# Side-chain choices in a nanobody against a ParE-like toxin

The target was a ParE-like toxin domain-containing protein from Enterobacterales, of which the sequence used may represent a single domain. Its binding site combined helices, strands and loops, and presented both charged and nonpolar side chains to the binder, a nanobody (VHH).

Target sequence: MLIVTSHANENVINRSFSMLSEYYDGKKVYQVIKPKHYLSIHVSLRWRLLSKDKGHRWVLMTHERYNKQIKF

Starting nanobody: EVQLVESGGGLVQPGGSLRLSCAASGFTSRILSDGWFRQAPGQEREFVAAISWSDGTTDYSDSAEGRFTISRDNAKNTVYLQMNSLKPEDTGVYFCAREERPSDGASLIVWGQGTQVTVSS

Backbone model:
Amino acid sequence: MLIVTSHANENVINRSFSMLSEYYDGKKVYQVIKPKHYLSIHVSLRWRLLSKDKGHRWVLMTHERYNKQIKF
Amino acid sequence: EVQLVESGGGLVQPGGSLRLSCAASGFTSRILSDGWFRQAPGQEREFVAAISWSDGTTDYSDSAEGRFTISRDNAKNTVYLQMNSLKPEDTGVYFCAREERPSDGASLIVWGQGTQVTVSS
């Protein structure tokens, strides 16, 4: 499930679906963020996908918001 | 492996301008984009600007929009950041960044060493 919390344009959203499709297909397109073991996917230099529940829900956010979110 | 080298940093007065350069060399895999981040002491690196490799589309942080311009010279394998109307809050180390996808797997960011920009009267 993809959740958008910022004003992302269509190109960013399409890239996000493409990256998540690869994730679902079993490709290791993600990084594990320790110590909490969050999953992170880089969509672009500014945009990140973050999952706090091992890939069930993905939140699309800017790098600025992502930096705050990975602390919690 | 690609190496990124920034230049053009320095000391400038508020309202002034600087142009940063990022020269890329070495082996590169599939390039997605080039960009700039900055880091003030005691803070996280923050996004400044990016330019897409495929179509040249640009993206700017809220603080950079309207004042900074990213551009690329493919012949020189160099990315530029033109910074106008500089403010003390723009002070920090500016890092060139290249987003690559070397094979099947996660995208990765290659970082330069950084160039200091100081905006002070």

Residues are numbered sequentially along each chain, without an antibody numbering scheme. All structures and binding changes described here were predicted by computation, and none was observed in an experiment.

In the starting complex, target Leu45 lay against binder Phe37, Phe47, Ala50, Glu99 and Ile109. Salt bridges joined binder Glu44, Asp59 and Arg101 to target Lys71, Arg46 and Glu22, respectively. Each variant was made from the running best, initially this design, and compared with it.

## 1. E99V

With E99V in CDR3, the modelled interface deteriorated sharply, and the starting design was retained. Binder Glu99 had rested against target Ser44 and Leu45, whereas the valine variant could not be placed reliably on the target. Valine is shorter and branches next to the backbone, so it may have lacked reach or disturbed the loop.

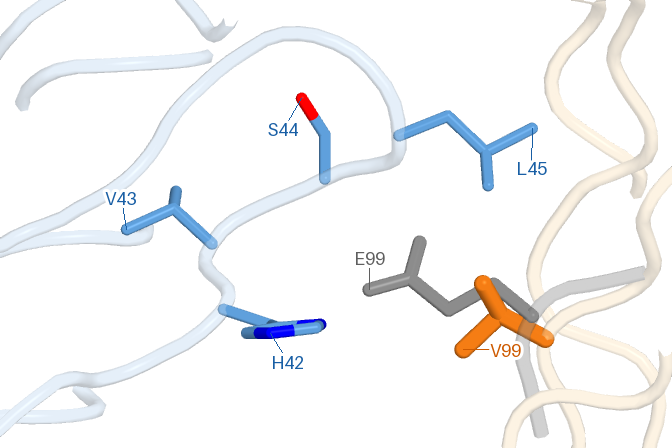
E99V laid onto the earlier design's pose, with the old side chain gray, the new one orange, and target His42, Val43, Ser44 and Leu45 blue. In every panel, a dashed line is a polar contact in that particular model; the text goes by what most predictions agree on, which may be fewer bonds.

## 2. E99L

E99L was predicted to stabilize the complex and became the running best. Binder Leu99 kept the contacts with target Ser44 and Leu45 and also reached His42. Binder Ala106 gained packing against target Tyr30, and the backbone of binder Ser107 bonded to target Gln31. Links from binder Arg45 to target Asn67 and from binder Arg101 to target Met19 were lost.

Since valine had fared so differently, hydrophobicity alone was an insufficient explanation. Leucine probably preserved much of glutamate's reach while removing a charge from beside a nonpolar target residue.

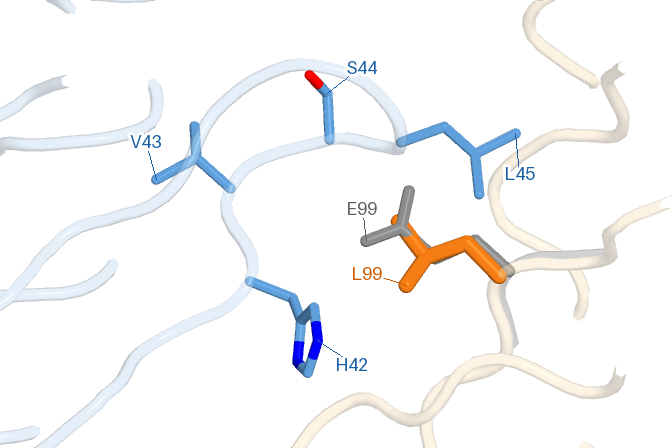
E99L beside target His42, Val43, Ser44 and Leu45.

## 3. I109M

The CDR3 mutation I109M scored below the running best and was set aside. Methionine touched target His42 and Leu45 just as isoleucine had, and binder Ser33 gained contact with that leucine, so the contacts did not explain the decline. The more flexible methionine may have been costlier to hold in place.

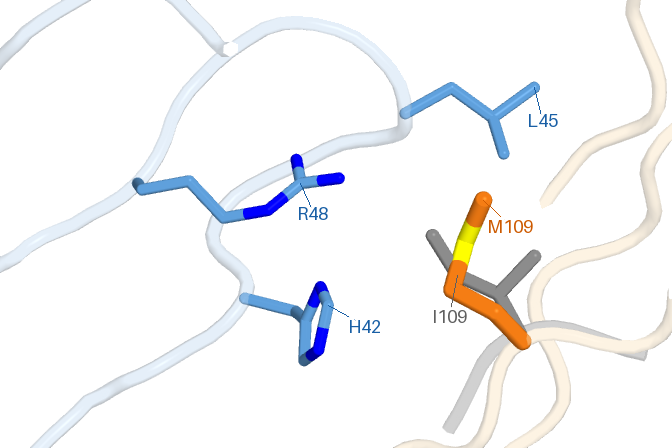
I109M with target His42, Leu45 and Arg48.

## 4. L99W/G105T

L99W/G105T, both in CDR3, gave a much poorer predicted binder and was discarded. Binder Leu99 had fitted against target His42, Ser44 and Leu45, while binder Gly105 only grazed target Lys28. No dependable binding geometry emerged for the variant. The indole may have been too large, or threonine may have restricted a turn that relied on glycine, but the effects could not be separated.

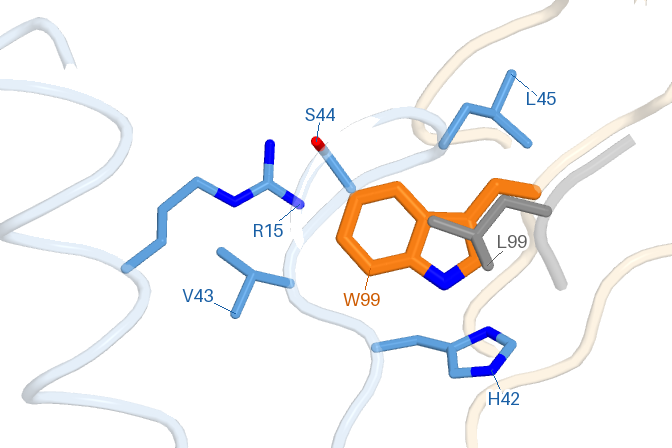
L99W near target Arg15 and the stretch from His42 to Leu45.

## 5. S33E/A106P

The modelled interface improved with S33E/A106P, and both mutations were carried forward. In CDR1, Ser33 had scarcely reached target Leu45. Glutamate formed a salt bridge with target Arg15, lay against Ser44 and Leu45, and hydrogen-bonded to the Leu45 backbone.

In CDR3, Pro106 gave up alanine's backbone hydrogen bond with target Lys28, but kept its packing on Val29 and Tyr30 and extended it to Gln31. Charge pairing and a stiffer loop were both plausible benefits, although neither mutation was tested alone.

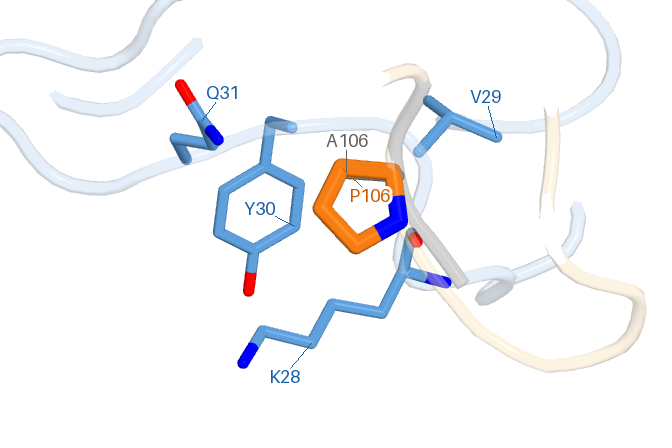
A106P alongside target Lys28, Val29, Tyr30 and Gln31.

## 6. D34W/I109W

D34W/I109W was computed to be strongly unfavorable and was not kept. CDR1 position 34 stayed at the margin of target Leu45 with either side chain. Binder Trp109 retained isoleucine's packing on target His42 and Leu45, adding a hydrogen bond to His42 and contact with Arg48.

However, binder Ala97 and Leu99 lost contact with target Leu45, and the backbone of binder Phe47 lost its bond to target Glu64. The added bulk may have won local contacts by displacing the surrounding interface.

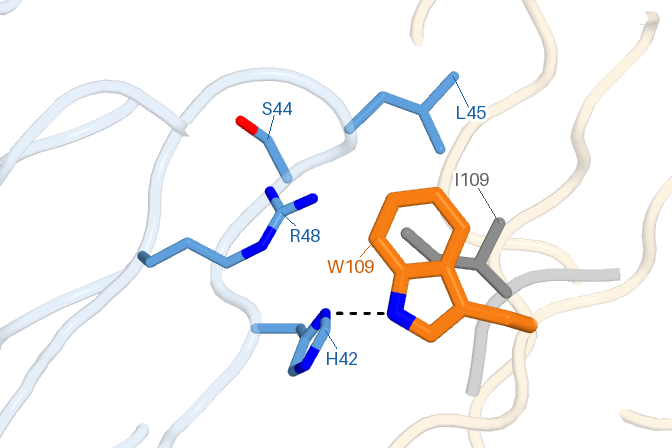
I109W among target His42, Ser44, Leu45 and Arg48.

## 7. S52G/S107Q

S52G/S107Q scored above the running best and replaced it. In CDR2, Ser52 had only brushed target Arg15, and glycine made no persistent contact. In CDR3, Gln107 preserved serine's backbone hydrogen bond to target His42, while its longer side chain bonded to the His42 backbone and lay against target Met19. The contacts suggested a benefit from glutamine's reach, though an indirect contribution from glycine remained possible.

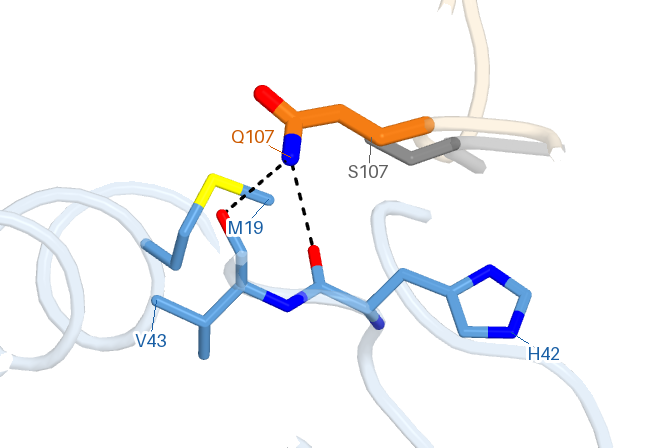
S107Q with target Met19, His42 and Val43.

## 8. D59I/R101Y

D59I/R101Y was predicted to destabilize the complex greatly, so the running best stood. Replacing CDR2 Asp59 removed the salt bridge to target Arg46, and isoleucine found no lasting partner. In CDR3, Tyr101 offered target Glu22 a hydrogen bond in place of arginine's salt bridge.

Binder Glu44, Ala50 and Tyr60 also lost contacts, while Leu99 and Gln107 gained some. Lost charge complementarity was the likely cause, with each mutation's share unresolved.

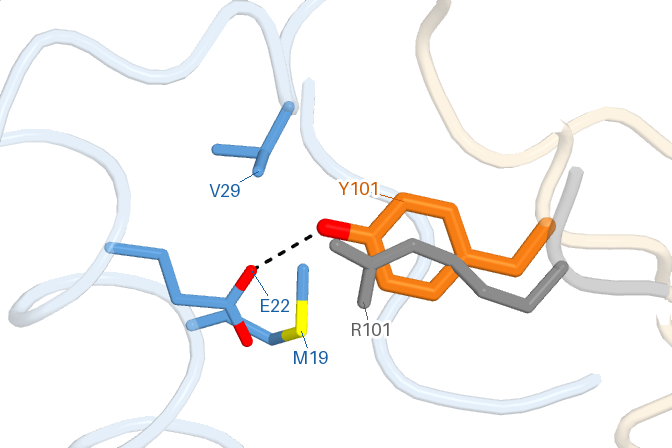
R101Y near target Met19, Glu22 and Val29.

## 9. Q107P

Q107P scored about level with the running best, and glutamine was retained. Proline still touched target Met19 but lost the hydrogen bonds to target His42, against which binder Leu99 now packed. Either those bonds contributed little net stability, or proline's rigidity and the added packing compensated for them.

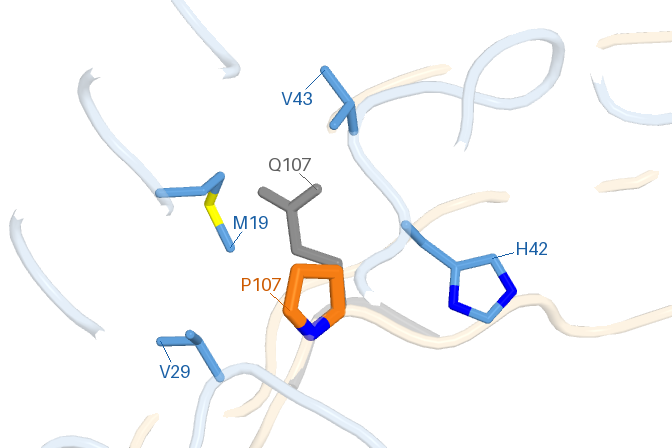
Q107P beside target Met19, Val29, His42 and Val43.

## 10. E33S/I109W

The modelled interface deteriorated severely with E33S/I109W, which was dropped. Binder Glu33 had engaged target Arg15, Ser44 and Leu45, and binder Ile109 had met target His42 and Leu45. The variant's position was too uncertain to assign new contacts. Serine could not supply a salt bridge, and Trp109 had also appeared in variant 6, so both lost charge and excess bulk were reasonable suspects.

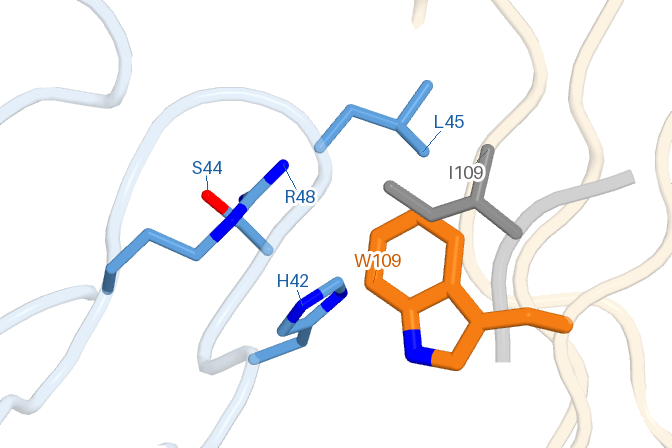
I109W shown with target His42, Ser44, Leu45 and Arg48.

## 11. A50T/L108W

A50T/L108W was a poorer predicted binder and went no further. Threonine at CDR2 position 50 contacted target Leu45 as alanine had, and CDR3 position 108 remained on the fringe of target Gln31 and His42. Hydrogen bonds disappeared elsewhere, between binder Glu44 and target Asn67 and between the binder Tyr60 backbone and target Arg46. This hinted at a small shift of the framework, but the local contacts gave no clear cause.

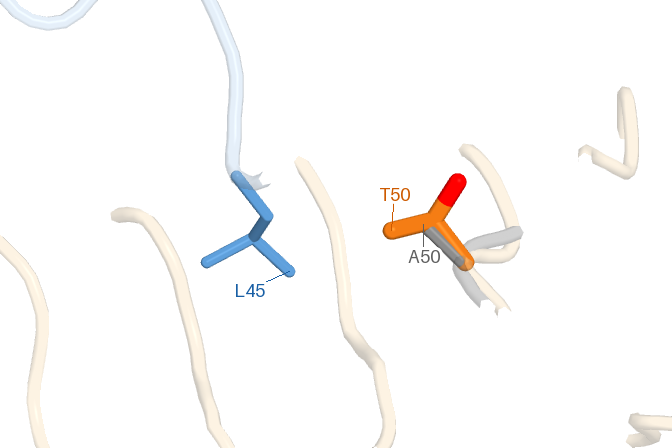
A50T next to target Leu45.

## 12. Q107L

Q107L was computed to be roughly neutral and was not adopted. Leucine kept the backbone hydrogen bond to target His42 and exchanged glutamine's side-chain bond for packing on target His42 and Val43. Glutamine, proline and leucine all touched target Met19 and fared alike, suggesting that this shared contact mattered more than a particular polar group.

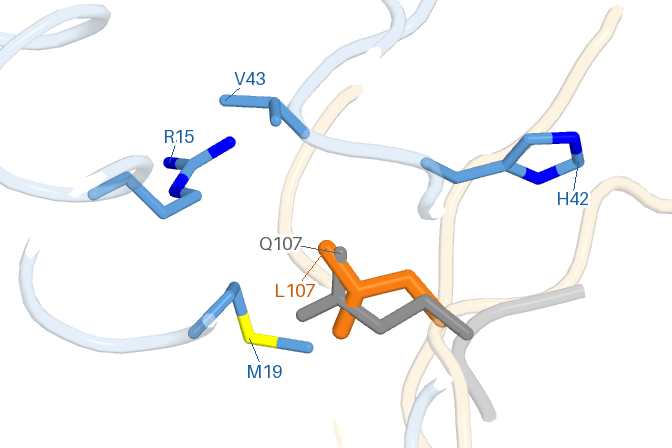
Q107L with target Arg15, Met19, His42 and Val43.

## 13. R101A/P106I

R101A/P106I scored far below the running best and was rejected. Binder Ala101 lost the salt bridge to target Glu22 and made no stable contact in its place. Binder Ile106 covered target Val29, Tyr30 and Gln31, as proline had. The missing ion pair was the visible change and agreed with variant 8, although losing proline's restraint on the loop could also have contributed.

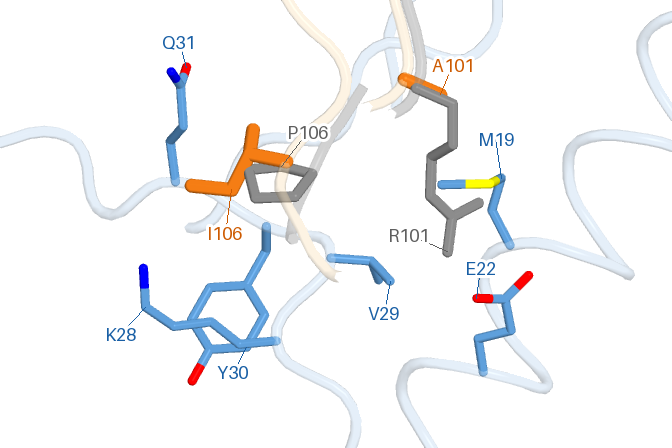
R101A/P106I near target Met19, Glu22 and the stretch from Lys28 to Gln31.

## 14. A50M/A97Y

A50M/A97Y was predicted to destabilize the complex severely, leaving the running best unchanged. Both alanines, in CDR2 and CDR3 respectively, had bordered target Leu45, and the variant yielded no trustworthy arrangement of the two proteins. Where a methyl group already reached the target, there was probably little room for a long chain or an aromatic ring.

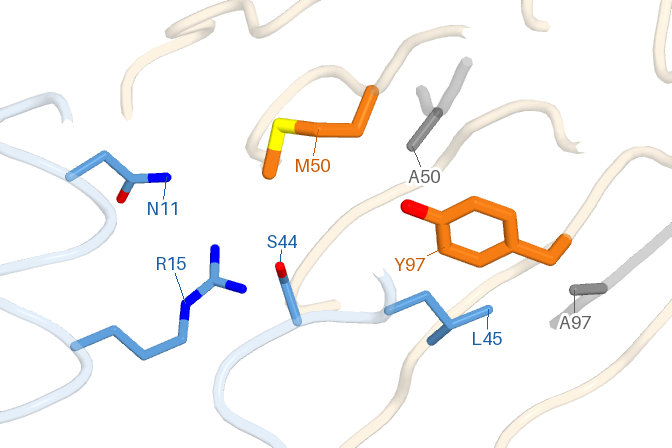
A50M/A97Y with target Asn11, Arg15, Ser44 and Leu45.

## 15. R98F/L99W

The CDR3 pair R98F/L99W was computed to be highly unfavorable and was not retained. Binder Arg98 had marginal contact with target Leu45, and phenylalanine had no consistent partner. Binder Trp99 spread beyond target Ser44 and Leu45 to Arg15, His42 and Val43.

Meanwhile, binder Glu33 lost its salt bridge to target Arg15 and its packing on Ser44, and binder Glu44 lost its bond to target Asn67. The indole may have intruded on the ion pair, consistent with variant 4, but tryptophan was never introduced here alone.

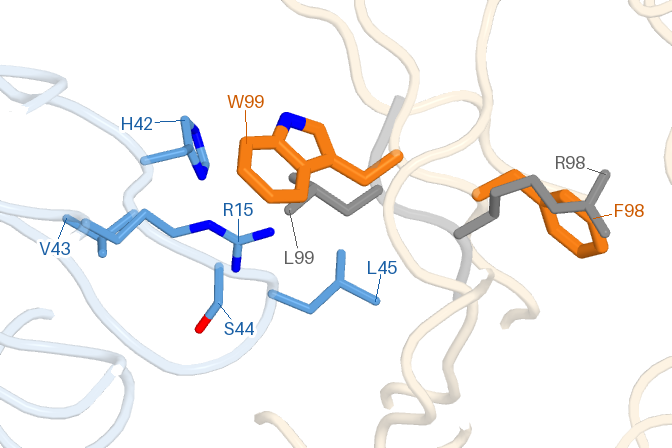
R98F/L99W beside target Arg15, His42, Val43, Ser44 and Leu45.

## 16. E33D

E33D left predicted binding essentially unchanged, and glutamate stayed. Aspartate reproduced the salt bridge to target Arg15, the packing on Ser44 and Leu45, and the bond to the Leu45 backbone. Gains at binder Leu32, Asp59 and Leu99 accompanied losses at binder Glu46, Phe47 and Gln107. The carboxylate appeared to matter more than the length of the chain carrying it.

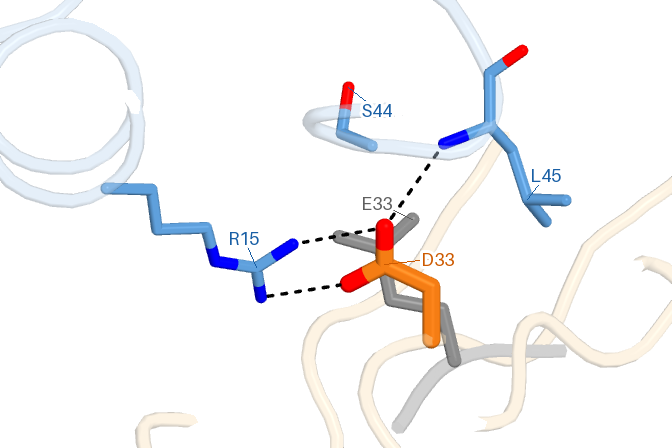
E33D with target Arg15, Ser44 and Leu45.

## 17. G52S/D59E

G52S/D59E, both in CDR2, gave a better predicted binder and became the running best. Neither glycine nor the restored serine at binder position 52 held a lasting target contact. Binder Glu59 maintained the salt bridge with target Arg46, packed against that residue and hydrogen-bonded to target Trp47.

Binder Ala50 lost contact with target Leu45, and binder Tyr60 lost its backbone bond to target Arg46. Glutamate's extra methylene plausibly gave the charge a more useful reach, although a structural contribution from serine could not be excluded.

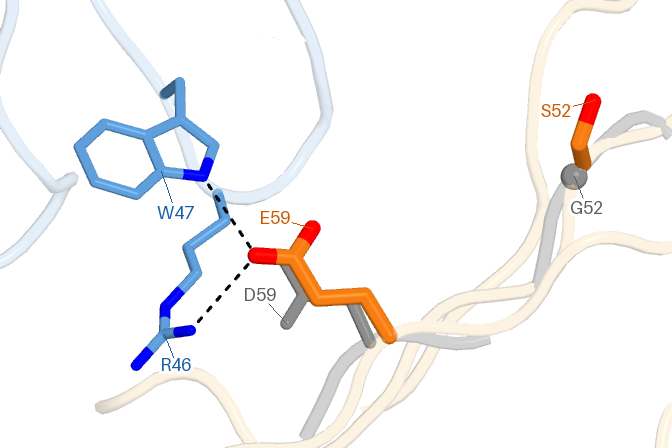
G52S/D59E with target Arg46 and Trp47.

## The resulting design

Variant 17 was the best overall. It differed from the start by S33E/D59E/E99L/A106P/S107Q, scored far above it and had a confidently predicted interface.

Final nanobody: EVQLVESGGGLVQPGGSLRLSCAASGFTSRILEDGWFRQAPGQEREFVAAISWSDGTTEYSDSAEGRFTISRDNAKNTVYLQMNSLKPEDTGVYFCARLERPSDGPQLIVWGQGTQVTVSS

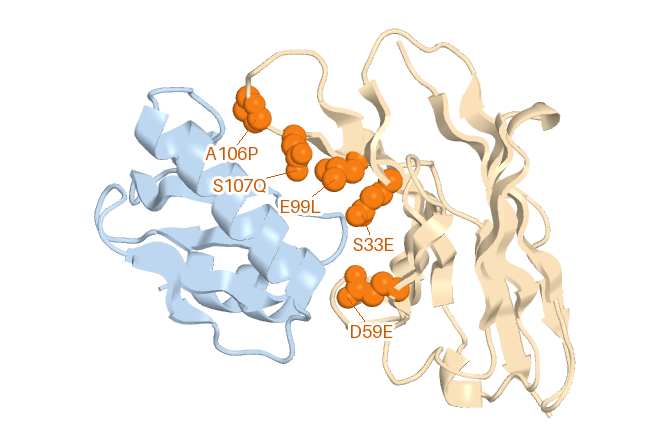
The whole final complex, with the target pale blue, the binder pale orange and the side chains that differ from the start as orange spheres.

## What the target asks of a binder

The predictions favored a close nonpolar fit around target Leu45, supplied by binder Phe37, Leu99 and Ile109. Shape mattered: leucine surpassed glutamate and valine at position 99, and isoleucine surpassed methionine at 109.

Around this center, they favored complementary charges: glutamate or aspartate at binder position 33 for target Arg15, an acid at 59 (glutamate in the best design) for target Arg46, and arginine at 101 for target Glu22. Proline at binder position 106 suited the surface around target Val29, while position 107 accepted glutamine, leucine or proline against target Met19. Binder framework residues 44 to 47 also engaged target His63, Glu64 and Lys71, but were never varied.

The predictions disfavored variants that removed the charges at binder positions 33, 59 or 101, enlarged the alanines at 50 and 97, or placed tryptophan at 99 or 109, although this evidence came from paired mutations. Overall, they favored moderately sized side chains that fitted around target Leu45 while leaving the surrounding salt bridges intact.